# Mutating a nanobody against a bacterial cupin protein

The nanobody in this study covers a mixed surface on a bacterial cupin type-2 domain-containing protein. The target's strands present aromatic and aliphatic side chains interspersed with glutamates, and the neighbouring loops add mostly polar and charged groups.

Target sequence: MQNKFSLAAAQEALKQSGQEFTLLLEHGTLAVELYQPHETVKQTPHEQDEVYVIATGESKFFLSGETSQVRAGDFLFVPAAAEHRFLNFSPDFSTWVLFYGPKGGENGIVKKVAIP

Starting nanobody: QVQLVESGGGSVQAGGSLRLSCAASGQTIQVARMGWFRQAPGKEREGVAALRRSNGDTYYADSVKGRFTVSLDNAKNTVYLQMNSLKPEDTALYYCAAKNGLMGNFFDPEDINYWGQGTQVTVSA

Folding the sequences together gives this model.
Amino acid sequence: MQNKFSLAAAQEALKQSGQEFTLLLEHGTLAVELYQPHETVKQTPHEQDEVYVIATGESKFFLSGETSQVRAGDFLFVPAAAEHRFLNFSPDFSTWVLFYGPKGGENGIVKKVAIP
Amino acid sequence: QVQLVESGGGSVQAGGSLRLSCAASGQTIQVARMGWFRQAPGKEREGVAALRRSNGDTYYADSVKGRFTVSLDNAKNTVYLQMNSLKPEDTALYYCAAKNGLMGNFFDPEDINYWGQGTQVTVSA
């Protein structure tokens, strides 16, 4: 059973297909893709909660009216239906994206642990 | 490559029902969502219904909610569209569509990876 999904292999798959994303894993509600945008495009708010883990490069990231700078290693939580976009991304930009949970997102409070 | 073959179109009077089928074959491992679009004469192709293969979640255009039901037989790689309470405005060429991955929007035709050839549905008053 394959349990490792190499970034390099996923990037090569995108290069060969010419597509912006490739599906790597599906299990129940979970889906995992590598995303490499070609141009800034209006992203439709997704129906599930999602997580981005920036794999290479850097970008601006718009989330619900606020913009931040993100780069490889950063973890981004995006609640279901929240408007978001990657802007001004570097030519080598790529990110893991994980979709999880019920349609409409998980109920309840988002607990965020502050790090001093 | 993925091939999509529709069937089940035809003519029916208003208030009637039809069931469309779409069999998918080929390399479907990247296909996460399947569903249906339609195009009426002189209009743009529009999304009708979609289904996520891994968990069965369904999505509908407002104009068909409560009347149309999309379903999937995973063993046969076949998606169905049950169309009830048909109206003359449902007259269109109906296309099966398959989309890779979760990224993007199924109801945006530019995001669709594979199209069927279409099957005509005609609803007379």

Residues are numbered sequentially along each chain, not by an antibody convention. All structures and effects on binding are computed rather than measured, reflecting how a prediction rates the interface.

At the start, Leu102 and Met103 of the nanobody's third binding loop, CDR3, lie against a patch that includes target Phe21, Ala31, Tyr35 and Phe99. In CDR2, Arg52 and Ser54 meet target Glu26, while Tyr59 lies beside target Glu47 and Lys103. Each trial mutates the working design, the best so far, and is compared with it.

## Trial 1: Y59L

Replacing Tyr59 in CDR2 with leucine makes the modelled interaction much weaker. The tyrosine hydrogen-bonds to target Glu47 and rests against both that residue and target Lys103. Leucine has neither the hydroxyl nor the flat ring, which may matter in this starting interface. The variant cannot be placed reliably, however, so its contacts are unknown.

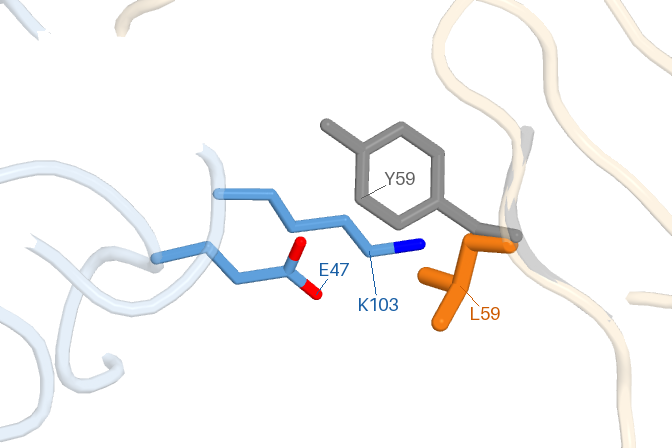
Y59L is overlaid on the earlier design's pose, with the old side chain gray, the new one orange, and target Glu47 and Lys103 blue. Here and below, any dashes link polar atoms that lie close in one sampled model; a bond that most other predictions lack is treated as absent in the text.

## Trial 2: G101T

With threonine in place of Gly101 in CDR3, predicted affinity falls sharply. The glycine only grazes target Phe21, Leu23 and Glu33, and the variant has no dependable pose. Glycine fits tight spaces and allows unusual backbone angles, so a branched side chain may crowd the site or distort the loop.

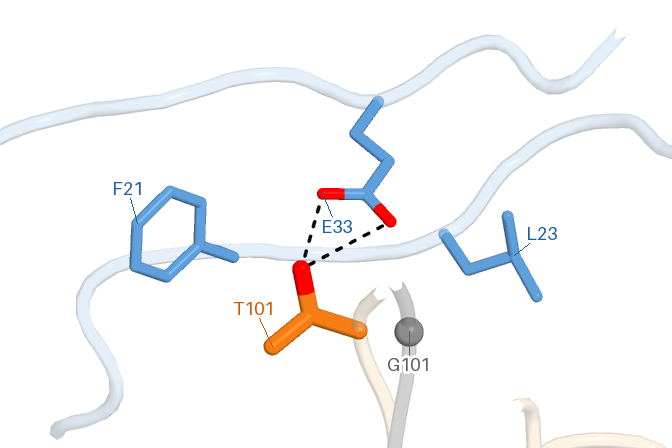
G101T is shown beside target Phe21, Leu23 and Glu33.

## Trial 3: R52T

The CDR2 mutation R52T is predicted to be very harmful. Arg52 forms a salt bridge with target Glu26 and hydrogen-bonds to target Gln48 and the backbone of target Thr29. Threonine is neutral and probably too short to take over these roles, and no convincing binding mode emerges.

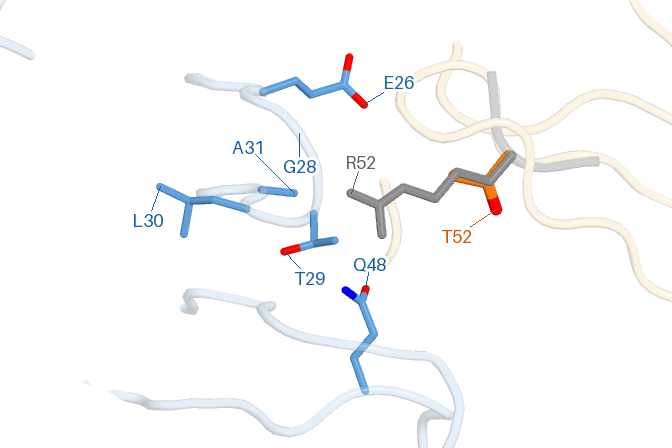
R52T is shown with target Glu26, Thr29, Gln48 and their neighbours.

## Trial 4: D108F and N113H

Together, the CDR3 mutations D108F and N113H are predicted to improve binding. Asn113 scarcely reaches target Gln19, whereas histidine hydrogen-bonds to it and lies against target Phe21, a pair of partners well suited to a polar ring. Position 108 makes no consistent contact before or after. The histidine offers the more visible explanation, but this trial cannot divide the credit. Both mutations enter the working design.

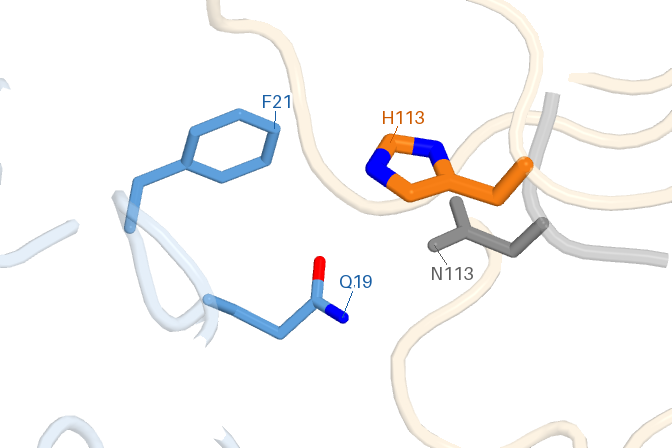
N113H is shown beside target Gln19 and Phe21.

## Trial 5: L102M

When Leu102 in CDR3 becomes methionine, the modelled interaction gets stronger. Both residues sit against target Ala31 and Phe99 and hydrogen-bond through their backbone to target Glu33.

The differences lie elsewhere. Binder Asn105 gains hydrogen bonds to target Thr44 and Pro45, and binder Asp111 also bonds to that threonine. Meanwhile, the bonds from binder Arg52 to target Gln48 and from binder Tyr59 to target Glu47 disappear. Flexible, unbranched methionine may let CDR3 settle more comfortably against the target loop. L102M is carried forward.

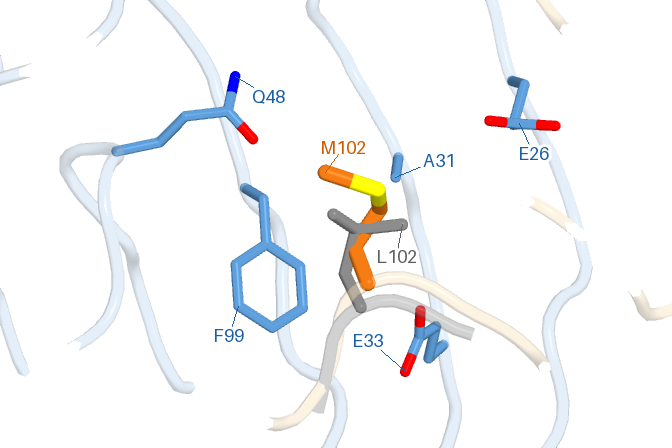
L102M is shown among target residues including Ala31, Glu33 and Phe99.

## Trial 6: Y59V

Valine at CDR2 position 59 is predicted to be harmless but brings no gain. It retains little of the tyrosine's contact with target Glu47 and Lys103. Binder Asp57 also loses touch with that lysine, while the backbone of binder Met103 gains a hydrogen bond to target Glu33.

The contrast with leucine may reflect the changed background, since Tyr59 has already lost its hydrogen bond and could now be easier to replace. The working design keeps tyrosine.

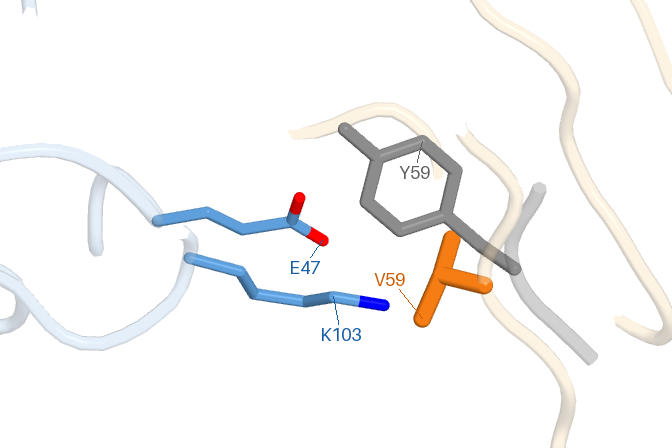
Y59V is shown beside target Glu47 and Lys103.

## Trial 7: N100Y and G101A

Combining N100Y and G101A in CDR3 gives a design that is far inferior by the score. Asn100 ordinarily rests on target Phe21, but the variant's placement is too uncertain to assign contacts. The result agrees with a need for glycine at position 101, although the bulky tyrosine could equally be responsible.

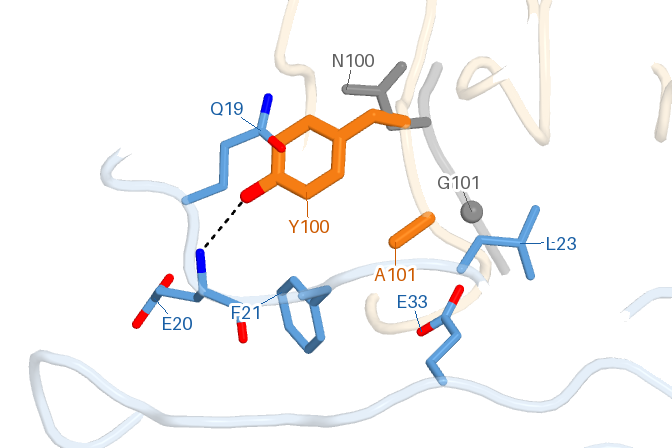
N100Y and G101A are shown near target Gln19, Phe21, Leu23 and Glu33.

## Trial 8: M102V and M103R

Changing the CDR3 methionines to Val102 and Arg103 is predicted to impair binding. Valine preserves the contacts of position 102. Arginine keeps those with target Phe21, Tyr35 and Phe99, reaches target His46, and hydrogen-bonds to target Tyr35, Tyr52 and, through its backbone, Glu33. Further polar contacts appear elsewhere.

The added contacts do not account for the decline. Burying a charge among aromatic rings may cost more than the new bonds repay, or valine may fill its site less well. Neither mutation is kept.

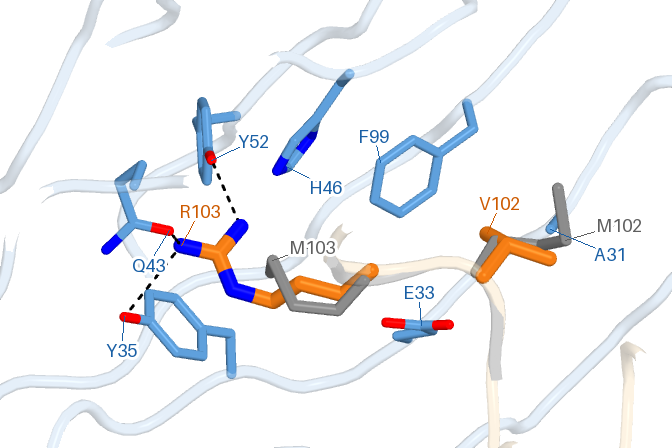
M102V and M103R are shown with target residues including Ala31, Tyr35, His46, Tyr52 and Phe99.

## Trial 9: N105S

Shortening Asn105 in CDR3 to serine leaves predicted affinity about level. Its hydrogen bonds to target Thr44 and Pro45 give way to glancing contact, and binder Asp111 loses its bond to the threonine. Binder Arg52 regains its bond to target Gln48, which may compensate. Asn105 stays.

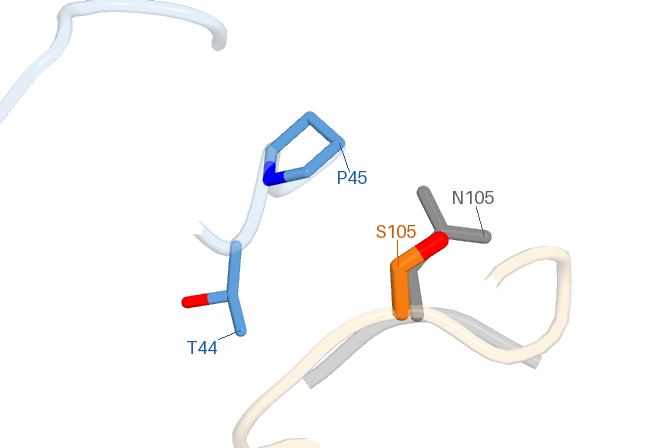
N105S is shown beside target Thr44 and Pro45.

## Trial 10: Y59D

With aspartate replacing Tyr59 in CDR2, predicted affinity rises. The tyrosine simply leans on target Glu47 and Lys103, whereas aspartate forms a salt bridge with the lysine. Binder Arg33 also pairs with target Glu47, and binder Glu110 meets target Thr44. Better charge matching plausibly outweighs the contacts that binder Asp57 and Thr58 lose with the lysine. Y59D joins the working design.

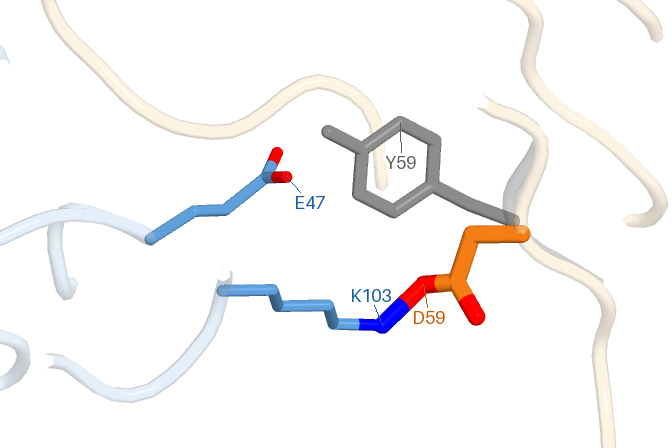
Y59D is shown beside target Glu47 and Lys103.

## Trial 11: R52S

Serine in place of Arg52 greatly weakens the modelled interaction. Here the arginine pairs with target Glu26 and bonds to the backbone of target Thr29 and Leu30, while serine makes no lasting contact. Nearby CDR2 contacts shift too, with binder Ser54 trading its bond to target Glu26 for one to the Gly28 backbone. As with threonine, a short hydroxyl side chain seems unable to replace arginine's reach and charge.

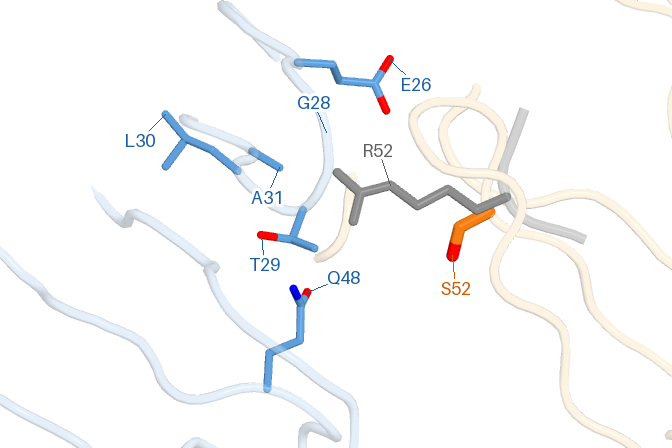
R52S is shown with target Glu26, Gly28, Thr29, Leu30 and nearby residues.

## Trial 12: M102W

The CDR3 mutation M102W is predicted to be harmful. Tryptophan keeps the contacts with target Ala31, Glu33 and Phe99 and adds packing and a hydrogen bond at target Gln48, while binder Glu110 loses target Thr44. These changes do not clearly explain the result, though a large rigid ring may fit less easily than methionine, which is retained.

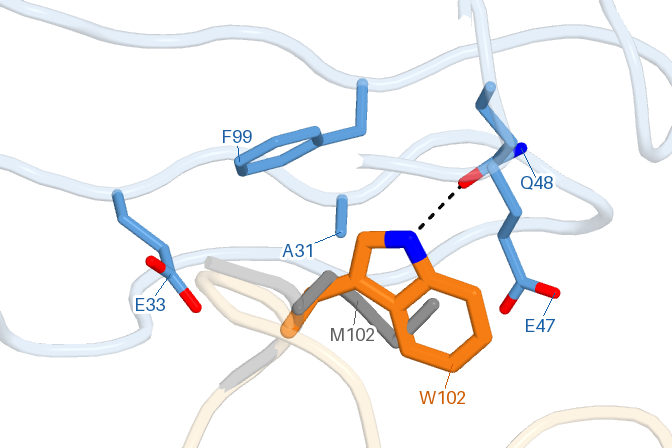
M102W is shown near target Ala31, Glu33, Gln48 and Phe99.

## Trial 13: H113Q

Exchanging His113 in CDR3 for glutamine makes little difference to predicted binding. By now the histidine only rests against target Phe21, and glutamine brushes the same ring. That packing therefore appears to contribute little in this background. The working design is unchanged.

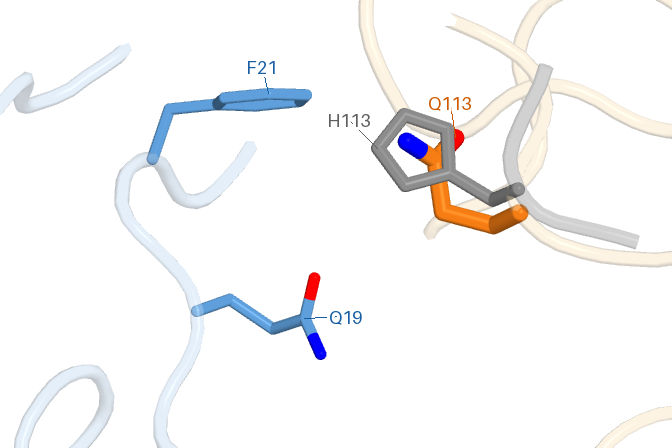
H113Q is shown beside target Gln19 and Phe21.

## Trial 14: F106V

The CDR3 variant F106V is neither superior nor inferior by the score. Phe106 makes only marginal contact with target Glu47, and valine has no regular partner, so there is probably little to lose. Binder Thr58 recovers its backbone bond to target Lys103. Phe106 remains.

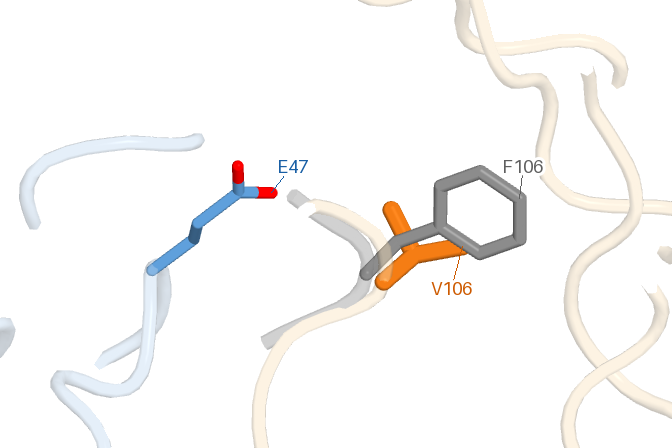
F106V is shown near target Glu47.

## Trial 15: M103I

When Met103 in CDR3 becomes isoleucine, predicted affinity falls. Isoleucine still meets target Phe21, Tyr35 and Phe99 and adds target Glu33 and Val97. However, binder Met102 loses target Ala31, and binder Arg52 and Asn55 lose bonds to the target backbone, although Arg52 regains target Gln48. Branching close to the main chain may nudge the nanobody out of its preferred position. Met103 is kept.

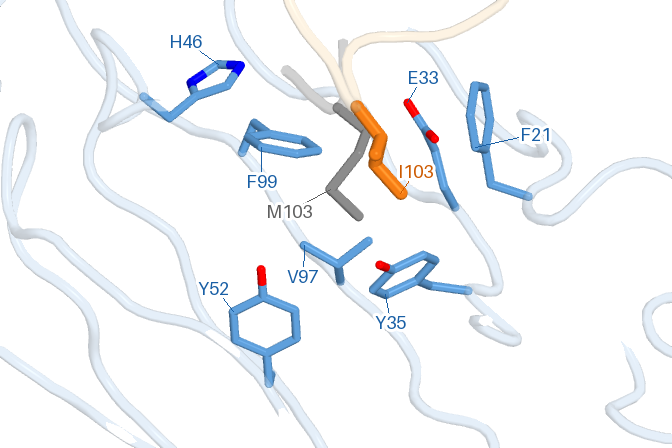
M103I is shown among target residues including Phe21, Glu33, Tyr35, Val97 and Phe99.

## The final design: Y59D, L102M, D108F and N113H

The best design is the one from trial 10. It is far superior to the starting nanobody by the score, and its interface is predicted with confidence.

Final nanobody: QVQLVESGGGSVQAGGSLRLSCAASGQTIQVARMGWFRQAPGKEREGVAALRRSNGDTDYADSVKGRFTVSLDNAKNTVYLQMNSLKPEDTALYYCAAKNGMMGNFFFPEDIHYWGQGTQVTVSA

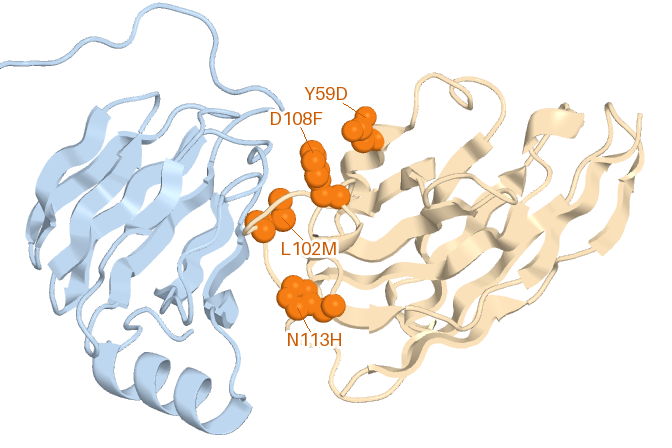
The final complex shows the target in pale blue and the nanobody in pale orange, with the mutated side chains as orange spheres.

## What this target wants from a binder

On the target's strands, the predictions favor flexible, unbranched hydrophobic side chains: binder Met102 against target Ala31 and Phe99, and binder Met103 against target Phe21, Tyr35 and Phe99. Leucine and tryptophan at 102, isoleucine at 103, and the Val102–Arg103 pair all do less well, even where they add contacts. The preceding Gly101 is best left alone.

Around this patch, the predictions favor complementary charges. Binder position 52 calls for arginine to reach target Glu26 and the adjacent backbone, and short polar replacements should be avoided. At binder position 59, aspartate facing target Lys103 is the best residue tried, accompanied by a salt bridge from binder Arg33 to target Glu47. Binder positions 105, 106 and 113 each tolerate a smaller side chain, suggesting that the modelled interface depends less on them than on the methionines and the charged residues of CDR2.